# Changing a nanobody against the Tankvirus head-to-tail stopper

Target, the head-to-tail stopper from Tankvirus: MSTEVPVFPRDGLLGPIEVESVPKVVSAMALTEETADQVIAWIEGVRGLGAACRNSHNVGGNWVEQGIYVPAMPPLKEGQEHTPYSSGIVPAAFGQWIIRGIEDEFYPCDVEVFAKSYRGRSGS

Starting nanobody, numbered sequentially along the chain: QVQLVESGGGLVRPGGSLRLSCAASGSIEPFAQMGWYRQAPGKQRELVARIGGGKSTIYADSVKGRFTISRDNAKNAVYLQMNSLKPEDTAVYYCNAERFGGVISGYWGQGTQVTVSS

Modelled complex:
Amino acid sequence: MSTEVPVFPRDGLLGPIEVESVPKVVSAMALTEETADQVIAWIEGVRGLGAACRNSHNVGGNWVEQGIYVPAMPPLKEGQEHTPYSSGIVPAAFGQWIIRGIEDEFYPCDVEVFAKSYRGRSGS
Amino acid sequence: QVQLVESGGGLVRPGGSLRLSCAASGSIEPFAQMGWYRQAPGKQRELVARIGGGKSTIYADSVKGRFTISRDNAKNAVYLQMNSLKPEDTAVYYCNAERFGGVISGYWGQGTQVTVSS
Repeated sequence: MSTEVPVFPRDGLLGPIEVESVPKVVSAMALTEETADQVIAWIEGVRGLGAACRNSHNVGGNWVEQGIYVPAMPPLKEGQEHTPYSSGIVPAAFGQWIIRGIEDEFYPCDVEVFAKSYRGRSGS
Repeated sequence: QVQLVESGGGLVRPGGSLRLSCAASGSIEPFAQMGWYRQAPGKQRELVARIGGGKSTIYADSVKGRFTISRDNAKNAVYLQMNSLKPEDTAVYYCNAERFGGVISGYWGQGTQVTVSS
């Protein structure tokens, strides 16, 4: 029943350890073709305009839609340099949940994983 | 290859309305943000409005409640509805669009003149 946080090892290798996550209340939105603009707006309200974008291409005058891109790394802190990888841009497909993490990272989660990992909150 | 083309500028009396349009030409990926800037003679270019891919918006305080930005993602187009125009709104209006990603290459239109005078 220890609640002690494991110390990050400075030297040497430890094998994998078992840990238990601290329960947290987070927000999620279902990503569908119909909700894509709303999911993007939700991310933009937290991370700024342009922080997410449709993953689509125009082919012969028609848009082919695959989902959206989301910023899966926390926002850069003051003084950190931008790199091509700083935001951790990842594709999210229609049919996935988008989760807002506790440090304002946004990431996709498959429906089956979500069902095992999350529960709704009464009155939310 | 990407070109932004503005239209809809002109001469209008105070209290009048204009609708600016800007379309990107070419076969391209979506823009993460699009927007309008303006530059009056002797002044620096200033933000008027921006709109994201999810249609969240930002407006300059001087135009809030009078101007409305919108976009049509299928046409890669952005619009600015300008109502209750004032002489202070006289400027060249520029369309701007930015791609998604950490390395941003912004595109600018040539500008369209809006003149509000009696």

All structures and binding outcomes here are computed predictions, not measurements.

## G53N and S56K

The binder's G53 backbone and S56, both in CDR2, hydrogen-bond to target E44, and S56 also touches target L49. Is this binder improved by G53N and S56K?

It appears not; predicted binding worsens sharply, and no reliable pose emerges. The loop may need glycine's flexibility at 53 to reach target E44, though either change could be responsible. The starting design remains the incumbent, the best so far.

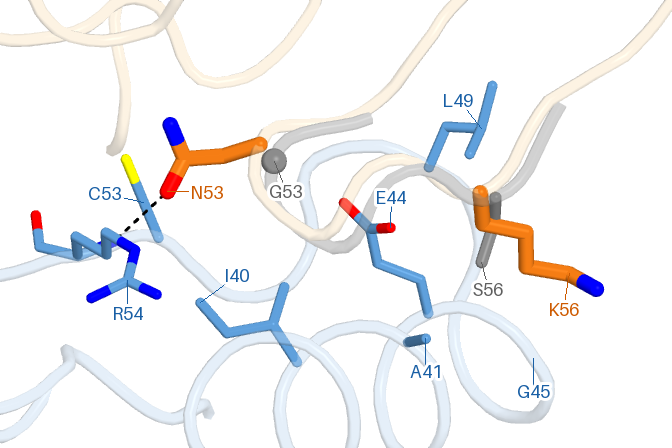
G53N and S56K near target E44 and L49, with old side chains gray, new ones orange and target residues blue. Each close-up shows one of several predicted models, with close polar atoms joined by dashes; the description keeps to bonds found in a majority of the models.

## S56R and I104R

Binder S56 hydrogen-bonds to target E44, while I104 in CDR3 has no lasting contact. For binding to the target, is the S56R, I104R mutant an upgrade or a downgrade?

A predicted upgrade, and the new incumbent. Binder R56 lies against A41, E44 and G45 of the target helix, while R104 finds no steady partner. A long, positive side chain beside a glutamate plausibly helps, but neither change is tested alone.

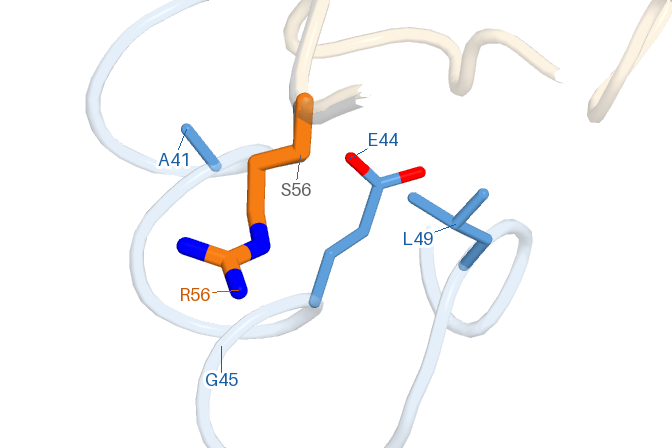
S56R beside target A41, E44, G45 and L49.

## I28D, Q33V, G52F and G53L

Binder I28 shares a backbone hydrogen bond with target N58, and Q33 bonds to the backbone of target L49. Binder G52 grazes target E44 and L49, and G53 bonds to that glutamate. Good or bad for binding: these four changes?

Bad, by prediction. The binder shifts, with F52 against target C53 and Y69, V33 and L53 making only glancing contact, and D28 holding nothing steadily. The lost hydrogen bonds probably outweigh the new aromatic contact.

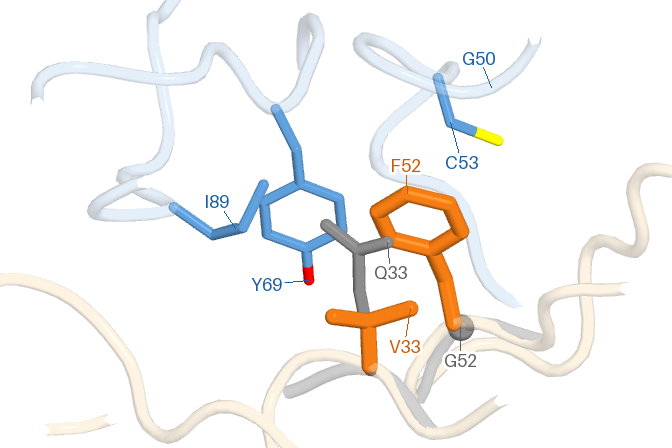
G52F and Q33V near target C53, Y69 and I89, with the old binder laid onto the new pose.

## P30T, A32L, G53R and T57D

In CDR1, P30 rests against target C53, R54 and W63, and A32 against target G50 and C53. Binder G53 bonds to target E44, and T57 brushes target L49. Do these changes weaken binding?

Yes, severely in the prediction, which yields no dependable pose. Leucine and arginine may crowd sites suited to small residues, although the four effects cannot be separated.

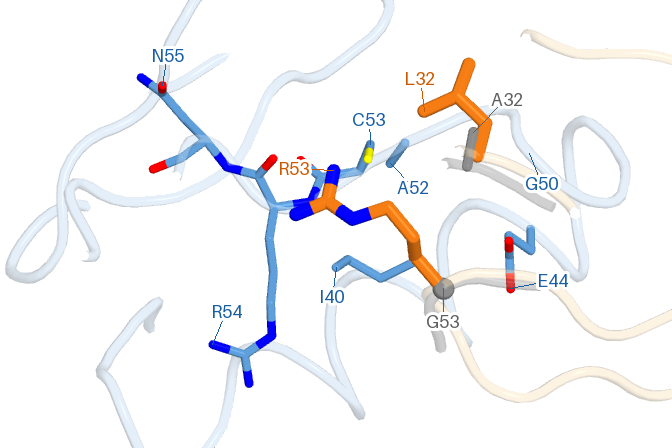
A32L and G53R near target E44, G50 and C53, with the mutant laid onto the earlier pose.

## I28N, E29F, G52S and G54S

The backbones of binder I28 and G54 bond to target N58 and E44, respectively. Binder E29 skims target S56 and W63, and G52 skims target E44 and L49. Is this binder improved by changing all four?

It appears not; modelled binding is far worse. Without a trustworthy pose, contacts cannot say which change hurts.

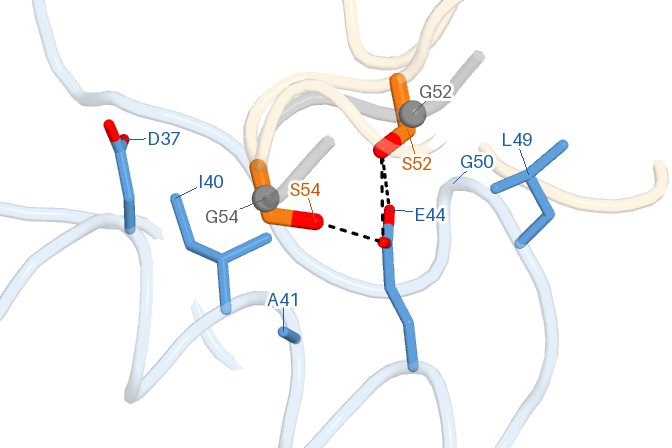
G54S and G52S near target I40, E44 and L49.

## E29F and G54I

Binder E29 lightly touches target S56 and W63, and G54 offers its backbone to target E44. Is the E29F, G54I mutant an upgrade or a downgrade?

A large predicted downgrade, with no settled placement on the target. This mutant shares E29F with the previous one, which casts suspicion on swapping that charge for an aromatic ring, without proving the case.

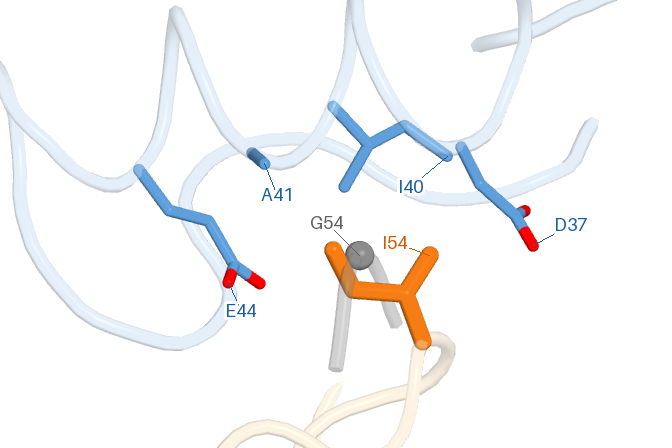
G54I beside target D37, I40, A41 and E44.

## P30G and A32G

Binder P30 and A32 together cover target G50, C53, R54 and W63. Good or bad for binding: glycine at both?

Bad, and the computed loss is large, leaving no credible pose. Glycine removes nonpolar surface and frees a backbone that proline restrains, so CDR1 probably loses both contact and shape.

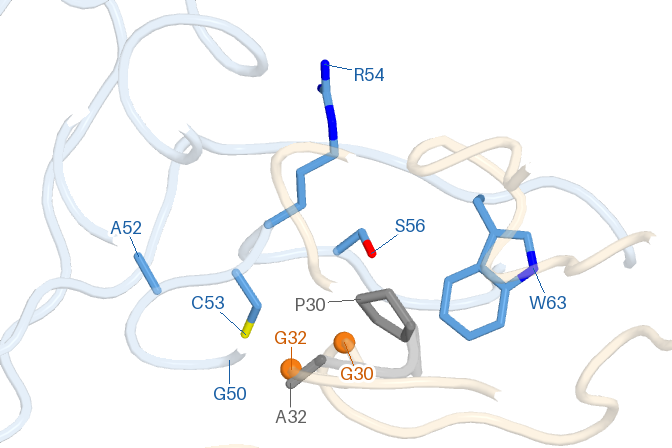
P30G and A32G near target G50, C53, R54 and W63.

## G52S, G54I, I58E and F100V

In CDR2, G52 grazes target E44 and L49, G54 bonds to the former, and I58 leans on the latter. In CDR3, F100 covers target A51, A52, C53, Y69 and I89. Do these changes weaken binding?

No, they are predicted to strengthen it, and all four join the incumbent. Binder S52 hydrogen-bonds to target E44 and touches L49, while I54 lies along target D37, I40, A41 and E44. Binder E58 keeps the contact with target L49, and V100 keeps all of phenylalanine's partners except A51.

Elsewhere, binder R50 reaches target L49 and V103 reaches target H82. Binder Q33 and G53 lose their hydrogen bonds, and Q33 leaves target G50. Fuller coverage of the helix may repay those losses, though no single change can take the credit. G52S and G54I are evidently tolerated here, which adds to the suspicion of E29F.

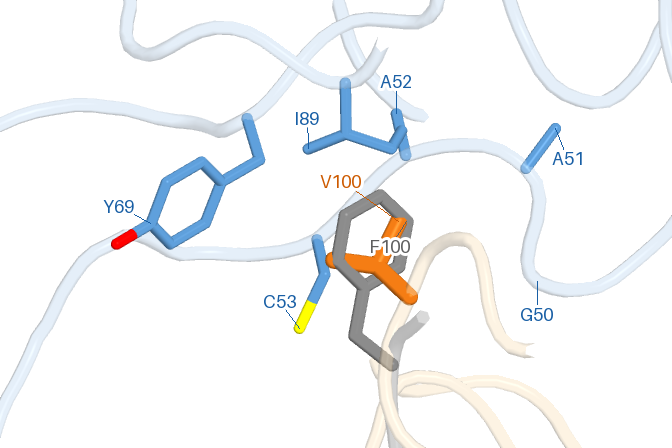
F100V among target A51, A52, C53, Y69 and I89.

## I54L and G101A

Binder I54 sits against target D37, I40, A41 and E44, while G101 just reaches target S87 and I89. Is this binder improved by I54L and G101A?

It appears not; predicted binding falls steeply, and the pose is uncertain. Leucine branches farther from the backbone than isoleucine and may fit the helix poorly, or the added methyl at 101 may strain CDR3.

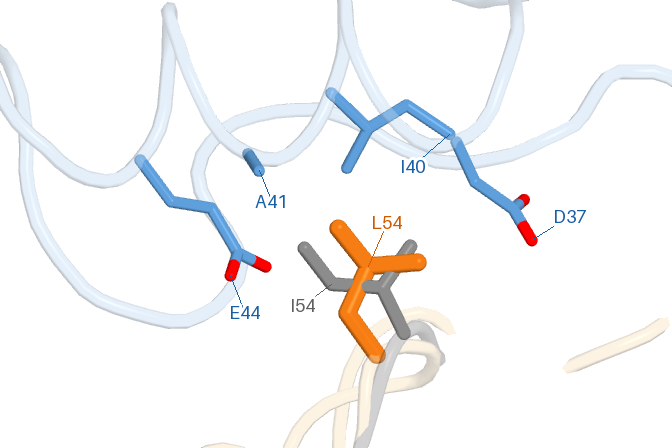
I54L beside target D37, I40, A41 and E44.

## I51K and I54N

Binder I51 makes marginal contact with target L49, and I54 covers the target helix. Is the I51K, I54N mutant an upgrade or a downgrade?

A steep downgrade in the prediction, with no convincing pose. Asparagine may be too polar for the surface around target I40 and A41. Position 51 usually faces a nanobody's core, so lysine could also unsettle CDR2.

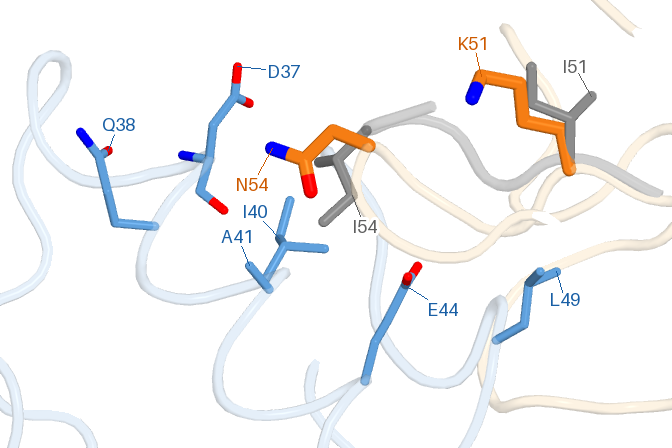
I54N and I51K near target I40, A41 and L49, with the mutant laid onto the earlier pose.

## R56S and G101N

In the incumbent, R56 forms a salt bridge with target E44, and G101 brushes target S87 and I89. Good or bad for binding: R56S with G101N?

Very bad, as modelled, and no firm pose is found. Serine cannot supply the salt bridge, which is one likely cost. Both mutants that replace binder G101 fare poorly, so that glycine may matter too.

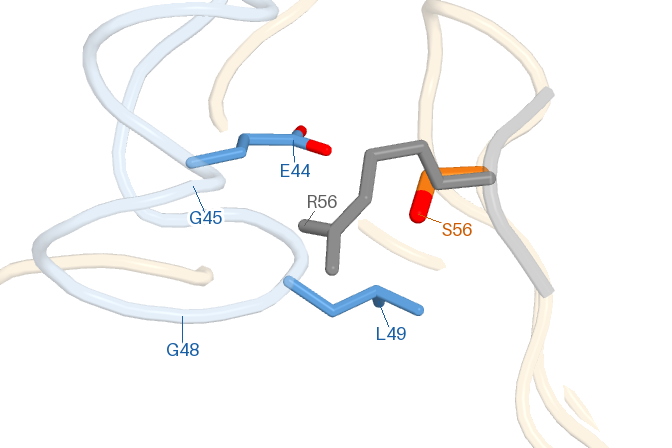
R56S near target E44 and L49, with the mutant laid onto the earlier pose.

## I28N and Q33L

Binder I28 hydrogen-bonds backbone to backbone with target N58. Binder Q33 touches target L49 but no longer bonds to it. Do I28N and Q33L weaken binding?

No, predicted binding strengthens, and this mutant becomes the incumbent. Binder N28 keeps the backbone bond and also nestles against target N58. Target L49 meets binder L33, gains R56 and loses R50. Leucine plausibly suits that nonpolar neighbor better than a glutamine lacking its bond, though asparagine at 28 could equally contribute.

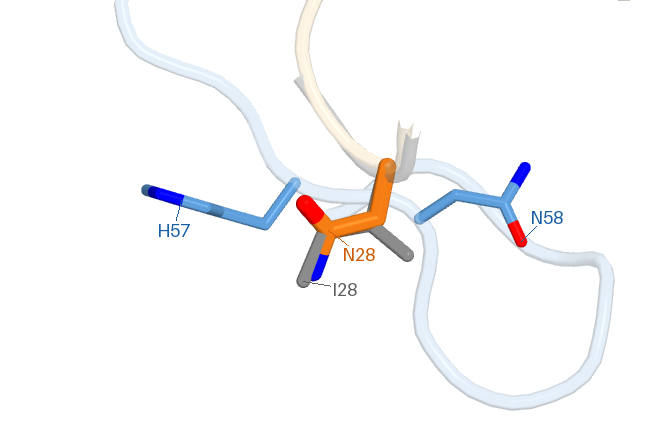
I28N beside target H57 and N58.

## F31L and R56T

Binder F31 grazes target C53, while R56 spans target E44 and L49, pairing with the glutamate's charge. Is this binder improved by F31L and R56T?

It appears not; computed binding is much worse. Binder T56 retains only target L49, and L31 has no stable contact. Binder N28 loses its backbone bond, and P30 trades target W63 for Y69. The missing salt bridge and a disturbed CDR1 may both be costly.

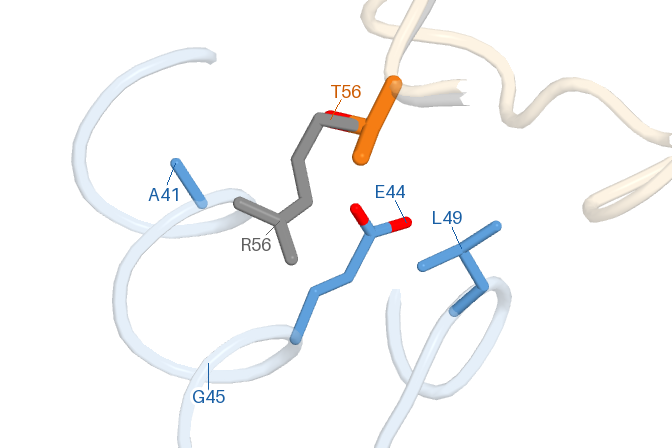
R56T near target E44 and L49.

## R56Q and E58T

Binder R56 and E58 both lean on target L49, and the arginine bridges to target E44. Is the R56Q, E58T mutant an upgrade or a downgrade?

A major predicted downgrade, in a different pose. Binder Q56 meets target P71, M73 and G88 and bonds to the backbones of A72 and M73, while T58 bonds to the backbone of target I89. Losing the charge pair may release CDR2 from the helix, and the new bonds apparently do not compensate.

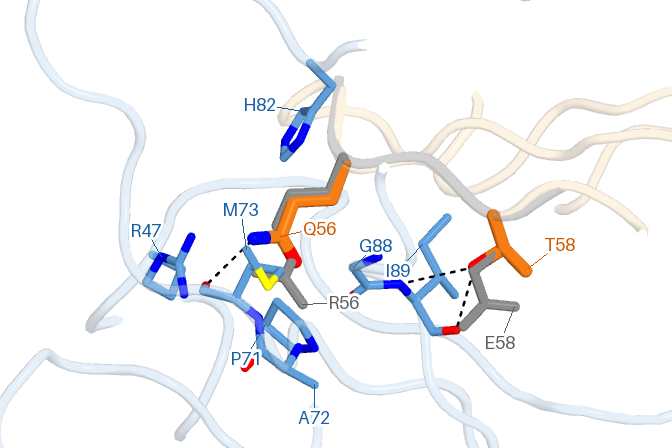
R56Q and E58T near target A72, M73 and I89, with the old binder laid onto the new pose.

## N28P, E29S, L33D and T57R

Binder N28 bonds to target N58, and E29 skims target S56 and W63. Binder L33 presses against target L49, which T57 only brushes. Good or bad for binding: these four changes?

Bad by a wide predicted margin, with no reliable pose. Proline may disrupt the backbone pairing, and aspartate would put a charge against a leucine, but the individual effects are unknown.

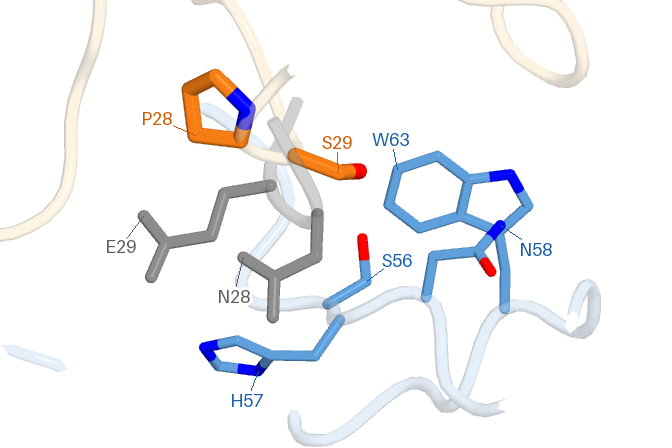
N28P and E29S near target S56, N58 and W63, with the mutant laid onto the earlier pose.

## The resulting design

The best design is predicted to bind far better than the start: QVQLVESGGGLVRPGGSLRLSCAASGSNEPFALMGWYRQAPGKQRELVARISGIKRTEYADSVKGRFTISRDNAKNAVYLQMNSLKPEDTAVYYCNAERVGGVRSGYWGQGTQVTVSS

It carries I28N, Q33L, G52S, G54I, S56R, I58E, F100V and I104R, and its interface is modelled with confidence.

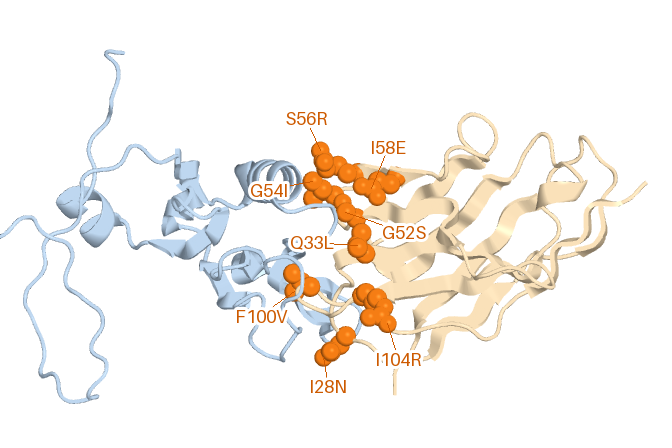
The final complex, with the target pale blue, the binder pale orange and side chains that differ from the start as orange spheres.

## What this target wants

The predictions favor a CDR2 that surrounds target E44, with a small hydrogen-bonding serine at 52, isoleucine against the helix at 54 and arginine for a salt bridge at 56. Target L49 is covered by leucine at binder 33, with help from 52, 56 and 58.

Around target C53, the favored binder side chains are compact and nonpolar: P30, A32 and V100, the last also reaching target Y69 and I89. The backbones of binder N28 and framework A74 bond to target N58 and W63, respectively, and binder V103 meets target H82.

Because every mutant combines changes, the cautions are inferences. In the binder, the predictions argue against replacing G53 or G101, trading R56 for a neutral residue, swapping I54 for leucine or asparagine, altering P30 and A32 together, and introducing proline at 28, phenylalanine at 29 or aspartate at 33.